Designing an Antibody Fv Against Arsenate Reductase from Flavobacteriaceae

Target sequence: MIVIYHNPDSKNSNSCLEILETSKHDTQKIKYQDKPLDAIKLQKIINILKISPLEIIRTNEPLWKEKFEHLIKSGVEFTDQEYIEIMIEHQELIERPIVINGQKAVIGKQSKKIFEISS

Starting Fv, with each chain numbered sequentially: VH: EVQLQESGPSLVKPSQTLSLTCSVTGDSPRGSFWSWIRKFPGNKLEYMGYIDLDGDTVYHPSLKSRISITRDTSKNQHYLQLSSVTTEDTATYYCANFGLSYWGEGTLVTVSA VL: DIVLTQSPATLSVTPGDSVSLSCRASQSVKNYLHWYQQKSHESPRLLIKYVYIQRSGIPSRFSGSGSGTDFTLSINSVETEDFGMYFCQQSHQRVSTFGGGTKLEIK

Structure prediction before any mutation:
Amino acid sequence: MIVIYHNPDSKNSNSCLEILETSKHDTQKIKYQDKPLDAIKLQKIINILKISPLEIIRTNEPLWKEKFEHLIKSGVEFTDQEYIEIMIEHQELIERPIVINGQKAVIGKQSKKIFEISS
Amino acid sequence: EVQLQESGPSLVKPSQTLSLTCSVTGDSPRGSFWSWIRKFPGNKLEYMGYIDLDGDTVYHPSLKSRISITRDTSKNQHYLQLSSVTTEDTATYYCANFGLSYWGEGTLVTVSA
Amino acid sequence: DIVLTQSPATLSVTPGDSVSLSCRASQSVKNYLHWYQQKSHESPRLLIKYVYIQRSGIPSRFSGSGSGTDFTLSINSVETEDFGMYFCQQSHQRVSTFGGGTKLEIK
């Protein structure tokens, strides 16, 4: 079963859903407004993706640019734990879609890579 | 809403082990990093330590020989154990998330003969 | 260990006054400095993280400033609901420390 954390207002998220429906895989769709990610699940996703927590943050969001980008420019170096806590408190900062199939995952504009995790 | 609630005995005798449970209910920050803080008489706050997502702990140096923070993620509970207590350990004990944005209601623990 | 020294210990004011609460660190904490309010019989409440960032729902009359070793919490036009204890906390070290607190009380 493939799990997708999606934003229905996102073109990338909707494109990802269309690919999954064409592939005929069983898919569980999770809208982030209904079921926010928790810290354990977010950490597992980051580990599967083999990225730093910063790489899953939507840095073009107004909240990030106005408050957190200023802190980083002033010399704050957030730890991985702090990045996760920021994203848990501000769910809109978490990049979506996130598509998971067991121990494999893809994120964001990598929707064409879904076939790599479905095999 | 997230709710944190401390539970355990309100009276502990010197030399015994103080044991507290933090129960977390509600949405997010389930499975968060967990901290324990205590407030002494006289309004002094002391950060006791935390447990991270990997289960690794960081403790206040003065408590390191006596403190243990553990968790049970299946029950959404976190535990504090403080051994060899003295009357100086009398305080209100709080659990909180790592970022200290969510606090339990606190529980007063008195160490008395 | 980083010691946080808050001053004054007690600040007596009339509602409507504007006040500043000081927190000084024994060594630089960069911008890892946070402010909490604790009213009688309540748990601490996070007001401001990272010197400047108000938590959602905190009134705009609360603001923070400073960097490094010297930090200020400002309350513009104190309201009766604002009386209580105020604590600073640093998270620059793995083991956090708190200041001794400032009691804001009615004059």
């Amino acid at each position: 079963m493939i799990v997708i954390y999606h934003n229905p207002d996102s073109k990338n998220s909707n494109s990802c859903l269309e690919i999954l429906e064409t592939s005929k895989h069983d898919t569980q769709k999770i809208k982030y407004q209904d079921k926010p990610l928790d810290a354990i699940k977010l950490q597992k996703i980051i580990n599967i993706l083999k990225i730093s927590p910063l790489e899953i943050i939507r840095t073009n969001e107004p909240l990030w640019k106005e408050k957190f980008e200023h802190l980083i420019k002033s010399g704050v170096e957030f730890t991985d734990q702090e990045y996760i806590e920021i994203m848990i408190e501000h769910q809109e900062l978490i990049e979506r879609p996130i598509v998971i199939n067991g121990q494999k995952a893809v994120i964001g504009k990598q929707s064409k890579k879904i076939f790599e995790i479905s095999s | 809403e997230v709710q944190l609630q401390e539970s355990g005995p309100s009276l502990v005798k010197p030399s015994q082990t103080l044991s507290l449970t933090c129960s977390v209910t509600g949405d997010s920050p389930r499975g968060s990093f967990w901290s324990w803080i205590r407030k002494f008489p006289g309004n002094k706050l002391e950060y006791m330590g935390y447990i991270d997502l990997d289960g690794d702990t960081v403790y206040h140096p003065s408590l390191k020989s006596r403190i243990s923070i553990t968790r049970d993620t299946s029950k959404n509970q976190h535990y504090l154990q403080l051994s060899s207590v003295t009357t100086e350990d009398t305080a209100t004990y709080y659990c909180a998330n790592f970022g200290l944005s969510y606090w339990g209601e606190g529980t007063l623990v008195t160490v008395s003969a | 260990d980083i010691v946080l020294t808050q001053s004054p210990a007690t600040l007596s004011v009339t509602p409507g006054d504007s006040v500043s609460l000081s927190c000084r660190a024994s060594q630089s904490v960069k911008n890892y400095l946070h402010w909490y309010q604790q009213k009688s019989h309540e748990s601490p409440r996070l007001l401001i993280k990272y010197v400047y960032i108000q938590r959602s729902g905190i009134p705009s009359r609360f603001s923070g400033s400073g960097s490094g070793t010297d930090f200020t919490l400002s309350i513009n036009s104190v309201e009766t609901e604002d009386f209580g204890m105020y604590f600073c906390q640093q998270s620059h070290q793995r083991v956090s420390t708190f200041g001794g607190g400032t009691k804001l009380e009615i004059k």

All structures and binding effects described here are computed, not measured.

Step 1. Following heavy S28A/F98I, the complex is predicted to be about as stable as the starting one. The swaps remove a CDR-H1 hydroxyl and a CDR-H3 ring, but neither design settles into a reliable pose. The starting Fv remains the parent.

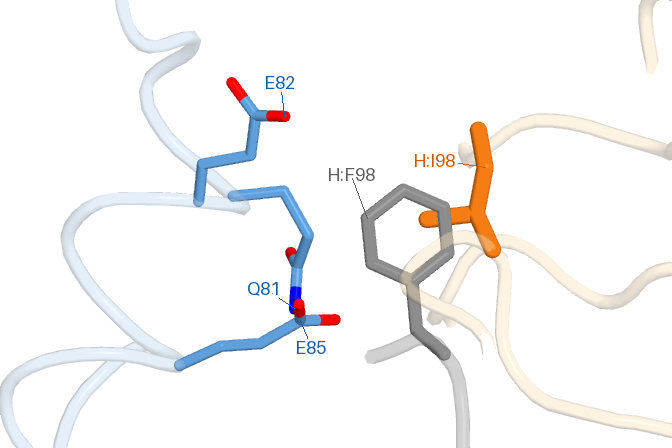
Heavy F98I near target Q81, E82 and E85, with the old side chain gray, the new one orange and target residues blue. Only one of the repeated predictions is pictured each time, with dashes for its possible hydrogen bonds; the discussion ignores those that don't recur across predictions.

Step 2. Heavy D52Y/S101N with light Y50H/S91K brings a possible affinity loss, as modelled. Placement on the target is still uncertain, so contacts cannot explain the decline. The parent stays.

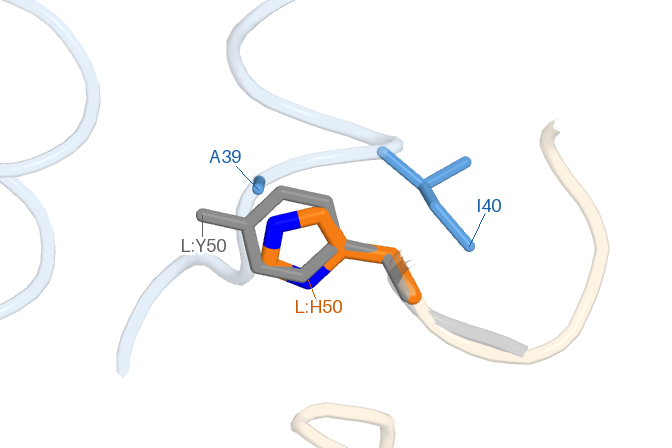
Light Y50H with target A39 and I40, the old binder laid onto the new pose.

Step 3. Bearing heavy D52Q and light Y32R, the binder is predicted to bind more strongly. A defined pose emerges. In CDR-H2, heavy Q52 hydrogen-bonds to target Q81. In CDR-L1, light R32 forms a salt bridge with target E82 and a hydrogen bond to the backbone of target E77. Removing a negative charge and adding a positive one plausibly suits this acidic surface. The variant becomes the parent.

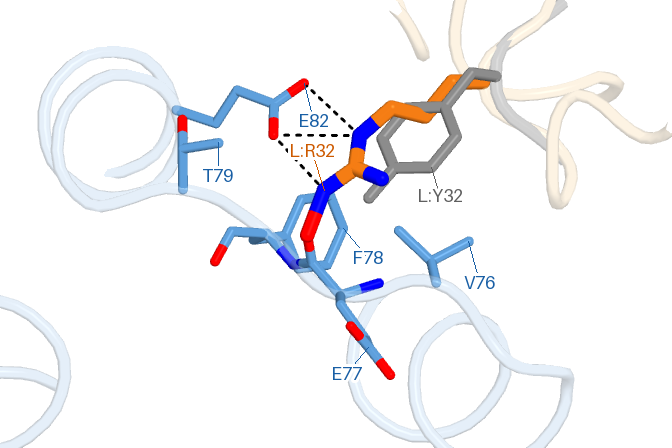
Light Y32R with target V76, E77, F78, T79 and E82.

Step 4. The variant with heavy P29L and light Y52D is expected to associate about as readily as the parent, which stays. Heavy L29 grazes target D38 and I88, where proline made no steady contact. Light position 52, in CDR-L2, gives up packing against target L71 and only brushes H70. Both sites seem peripheral.

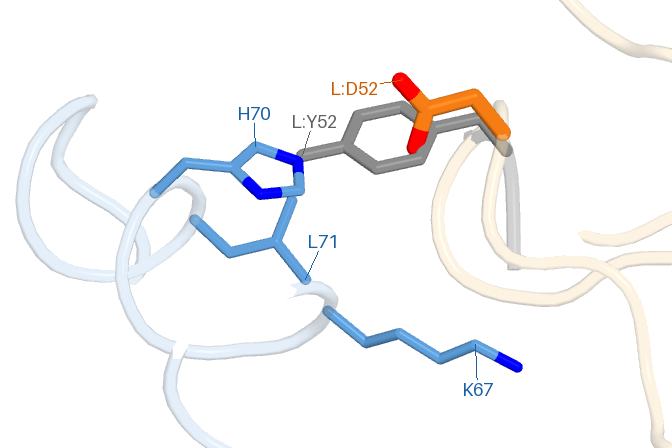
Light Y52D with target K67, H70 and L71.

Step 5. After heavy S28E/G99R, the modelled complex is less stable, and its pose becomes uncertain. In the parent, heavy S28 skims target D38 and heavy G99 skims target E85. The new glutamate may be repelled by D38, and a nearby acid evidently does not ensure that an arginine will help. The parent is kept.

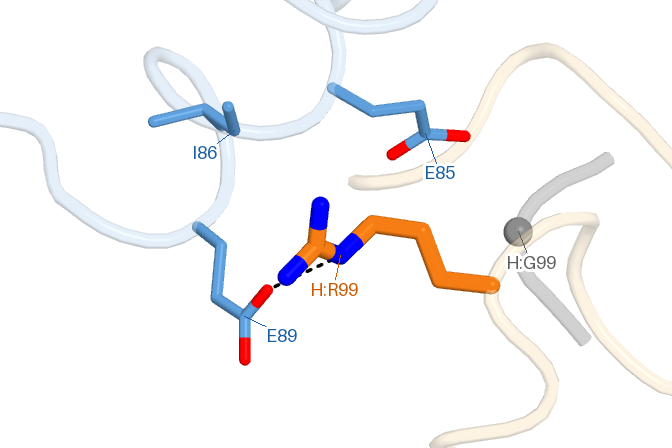
Heavy G99R with target E85, I86 and E89.

Step 6. For heavy G31L with light I53V, the prediction is little or no change in affinity. Heavy position 31, in CDR-H1, trades faint contacts with target A39 and I40 for faint ones with A39, E85 and I88. The shorter light V53, in CDR-L2, keeps target L71 but loses F68. Neither swap is retained.

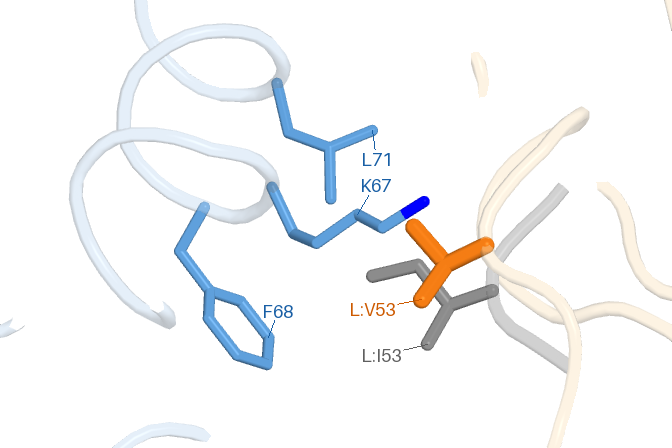
Light I53V with target K67, F68 and L71.

Step 7. Carrying heavy F98S/Y102N and light Y50R/Y52F, the binder is predicted to bind far less strongly. No dependable pose survives. In the parent, heavy F98 rests against target E85, while light Y50, in CDR-L2, lies against target L71 and F78 and hydrogen-bonds to E82. Losing these rings probably outweighs the changes at the barely engaged heavy Y102 and the still aromatic light position 52. The parent stands.

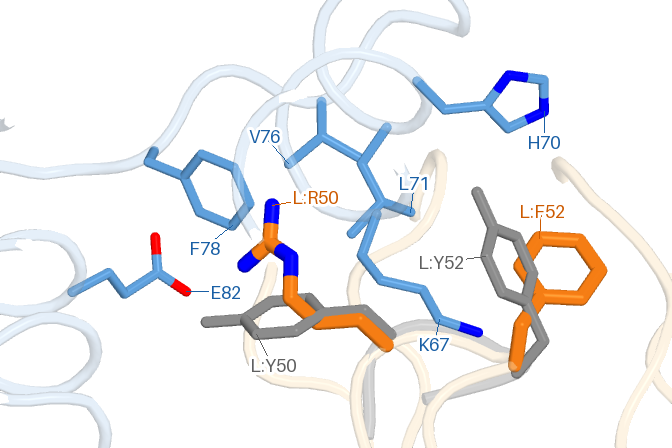
Light Y50R/Y52F with target K67, H70, L71, V76, F78 and E82, the variant laid onto the earlier design's pose.

Step 8. The variant with heavy L53N and light Y50I is expected to associate much less readily than the parent, which stays. The pose again becomes doubtful. Heavy L53, in CDR-H2, had nestled against target I40 and Q43, where polar asparagine is probably a poor substitute. Isoleucine keeps light position 50 hydrophobic but lacks a flat ring. Either swap could be responsible.

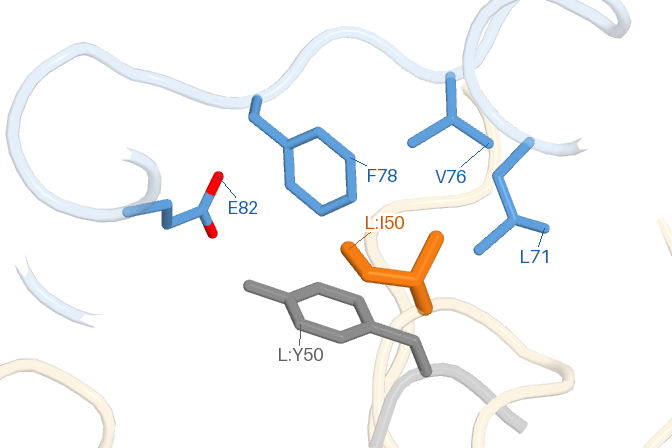
Light Y50I with target L71, V76, F78 and E82.

Step 9. Following heavy S32N and light I53K, predicted stability falls and the binder has no clear placement. Heavy S32, in CDR-H1, only skirted target A39 and I40, whereas light I53 leaned on target F68 and L71. Lysine's positive charge may be unwelcome there. Both swaps are dropped.

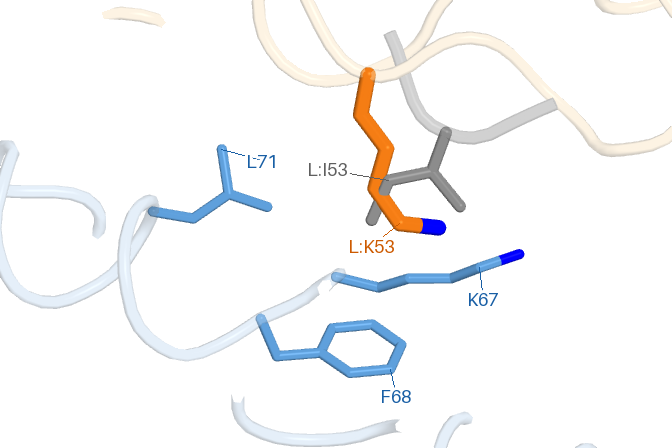
Light I53K with target K67, F68 and L71.

Step 10. Heavy F98L/G99F with light N31L/Y50H gives a possible affinity gain, as computed. Heavy L98 reaches target Q81 and E82 as well as E85. Heavy F99 covers target E82, E85 and I86, where glycine offered almost nothing, and heavy S101 gains a hydrogen bond to target E89. Light L31, in CDR-L1, exchanges a hydrogen bond to target S74 for packing against L71 and S74. Light H50 keeps a ring against target L71 and F78 but loses the bond to E82. Broader packing probably outweighs the lost hydrogen bonds, and all four swaps enter the parent.

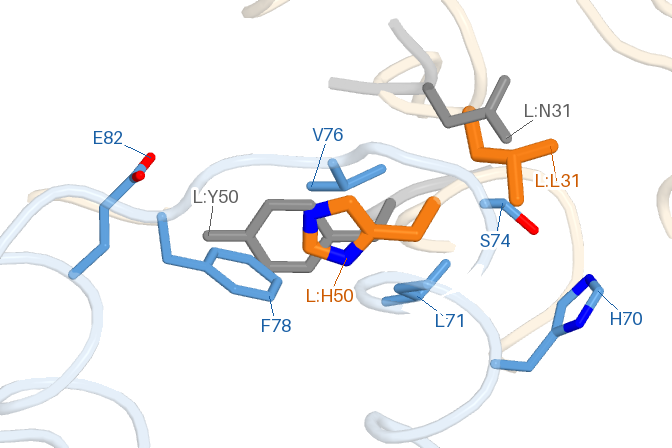
Light Y50H/N31L with target H70, L71, S74, V76, F78 and E82.

Step 11. With heavy F99M and light I53D, the binder is predicted to hold the target more tightly. Flexible heavy M99 keeps the ring's contacts, adds target F78 and makes a backbone hydrogen bond to target E85, which heavy N97 now also touches. Light I53 lies against target K67 in the parent, and aspartate adds a salt bridge to that contact. Better fit and charge pairing may both contribute. This is the new parent.

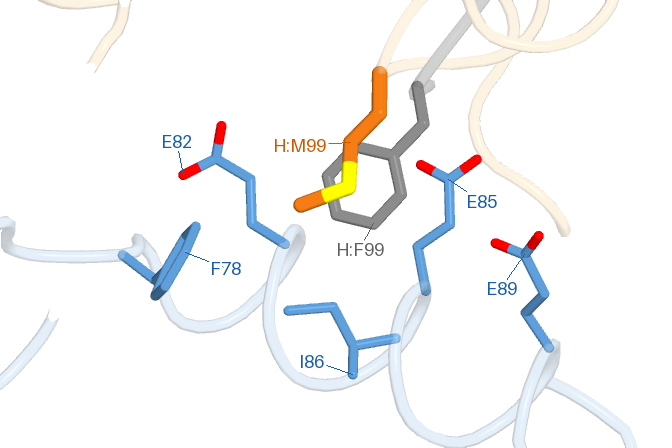
Heavy F99M with target F78, E82, E85, I86 and E89.

Step 12. The variant with heavy Q52Y and light R32W is expected to associate far less readily than the parent, and is discarded. No firm pose remains. Heavy Q52 had rested against target Q81, while light R32 engaged target V76, the E77 backbone and E82. Tryptophan cannot replace the salt bridge, a likely cause, though heavy Y52 may also crowd its site.

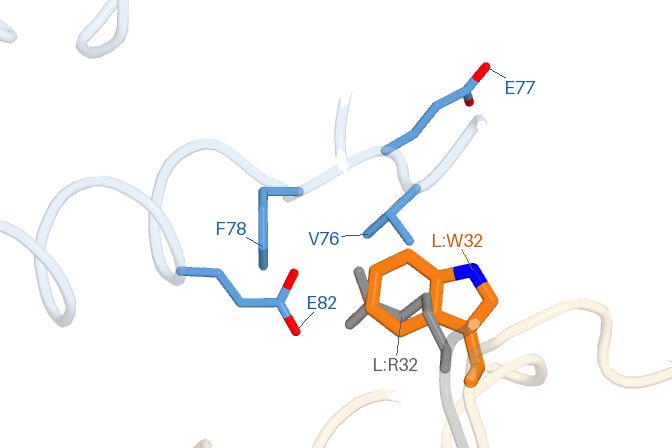
Light R32W with target V76, E77, F78 and E82.

Step 13. After heavy L98Y and light D53E, the computed complex is less stable. Light E53 preserves the salt bridge to target K67. Heavy Y98 gains a hydrogen bond to target E82, but loses leucine's contact with Q81 and its backbone bond to E85. Heavy N97 and M99 also lose interactions with target E85, suggesting that tyrosine displaces CDR-H3. The parent is unchanged.

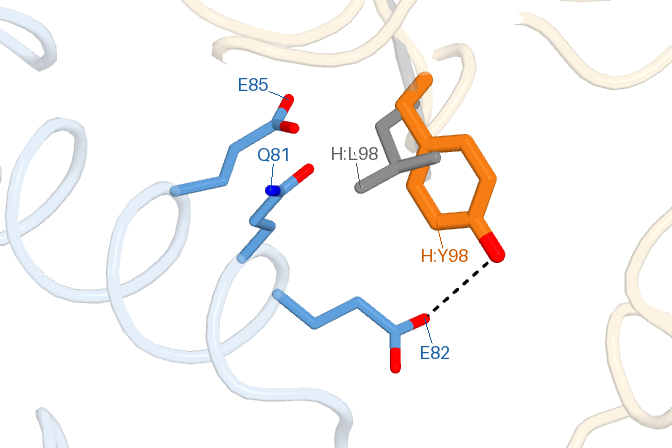
Heavy L98Y with target Q81, E82 and E85.

Step 14. Heavy L98K with light D53R points to a large predicted affinity loss, and the pose becomes unreliable. Light R53 replaces the acidic partner of target K67 with a like charge, which probably repels it. Heavy K98 might seem suited to target E82 and E85, but any such attraction fails to rescue the pair. The parent stays.

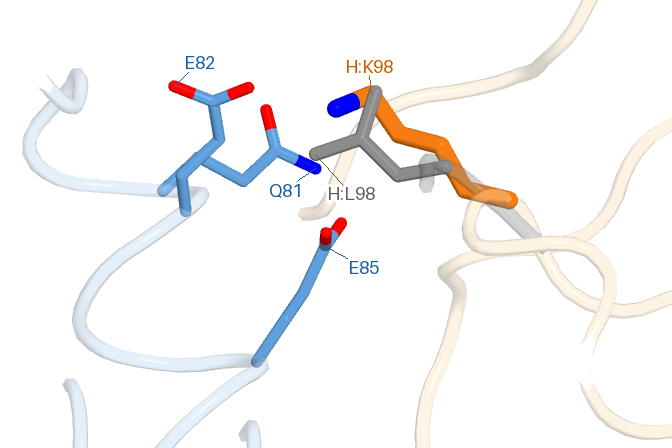
Heavy L98K with target Q81, E82 and E85.

Step 15. Bearing heavy M99Y and light R32Y, the binder is predicted to bind much more weakly, with no settled pose. Restoring tyrosine at light position 32 forfeits the salt bridge to target E82. Heavy Y99 may also fit poorly among target F78, E82, E85 and I86, although phenylalanine was accommodated there, making the lost arginine the likelier cause. The parent is kept.

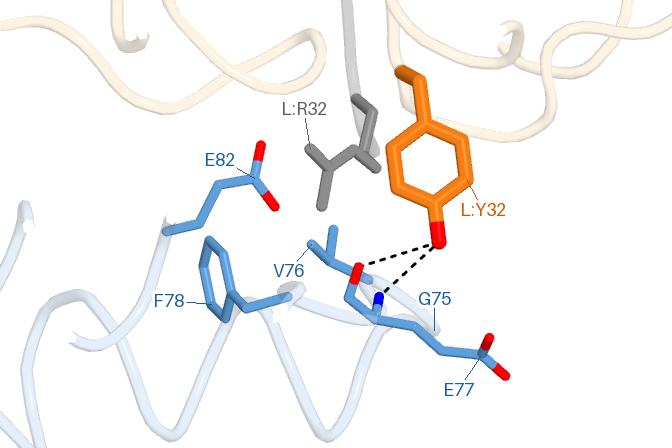
Light R32Y with target G75, V76, E77, F78 and E82.

Step 16. The variant with heavy Q52L and light Y52R is expected to associate about as readily as the parent, which stays. Heavy L52 meets target Q81 as glutamine did, so the amide seems dispensable. Light R52 turns a glancing contact with target H70 into packing and a hydrogen bond, without evident net benefit.

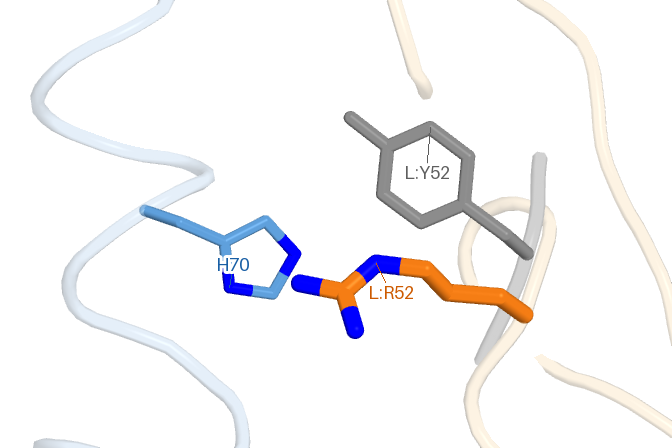
Light Y52R with target H70.

Step 17. Following heavy S32A/F33I, both in CDR-H1, the complex is predicted to be more stable. Heavy A32 grazes target A39 as serine did. Heavy I33 keeps target Q81 but gives up the ring's contacts with I84 and E85, so the contacts do not explain the gain. Both swaps are carried forward.

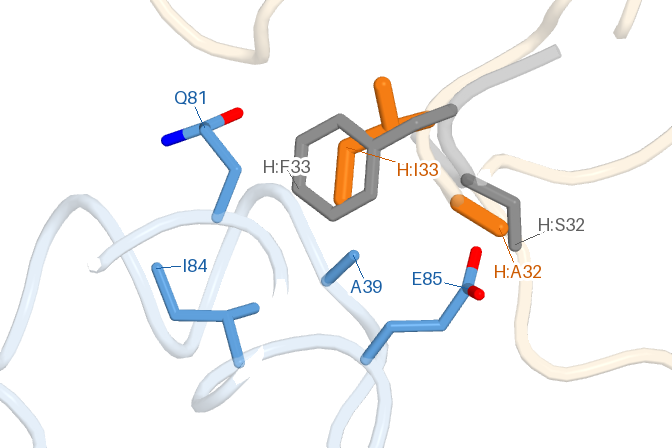
Heavy F33I/S32A with target A39, Q81, I84 and E85.

This last variant is the best overall, and is predicted to bind far better than the start, in a well-defined pose. It carries heavy S32A/F33I/D52Q/F98L/G99M and light N31L/Y32R/Y50H/I53D.

Final sequence: VH: EVQLQESGPSLVKPSQTLSLTCSVTGDSPRGAIWSWIRKFPGNKLEYMGYIQLDGDTVYHPSLKSRISITRDTSKNQHYLQLSSVTTEDTATYYCANLMLSYWGEGTLVTVSA VL: DIVLTQSPATLSVTPGDSVSLSCRASQSVKLRLHWYQQKSHESPRLLIKHVYDQRSGIPSRFSGSGSGTDFTLSINSVETEDFGMYFCQQSHQRVSTFGGGTKLEIK

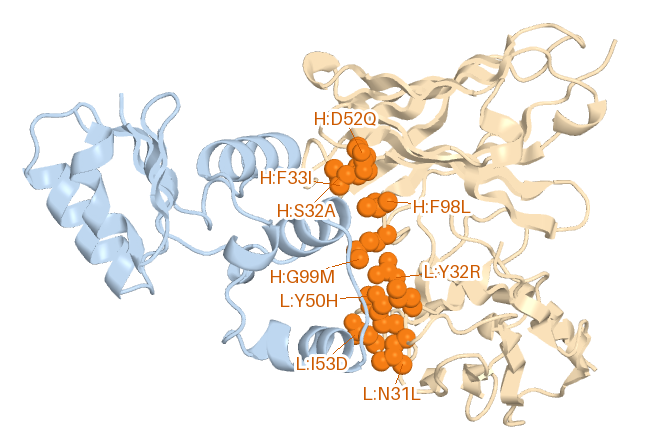
The whole final complex, with the target pale blue, the binder pale orange and side chains that differ from the start as orange spheres.

Because the swaps came in groups, each position's role is an inference. On the heavy chain, the predictions favor medium-sized nonpolar side chains along the target helix bearing Q81, E82 and E85. Heavy L98 and M99 lie against it and make backbone hydrogen bonds to target E85, supported by heavy N97. Heavy I33 and Q52 meet target Q81, with leucine also tolerated at heavy 52, and heavy L53 covers target A39, I40, Q43, Q81 and I84.

On the light chain, they favor arginine at 32 for target E82 and the E77 backbone, and aspartate at 53 for target K67. Between these charges, a ring at light 50, histidine or tyrosine, covers target L71 and F78, with light L31 also meeting L71. Light 52 tolerates varied chemistry.

The predictions argue against aromatics at light 32, positive charge at light 53, removing the ring at light 50, and asparagine at heavy 53. They also disfavor tyrosine at heavy 52, 98 or 99, and basic residues at heavy 98 or 99 despite the neighboring target glutamates.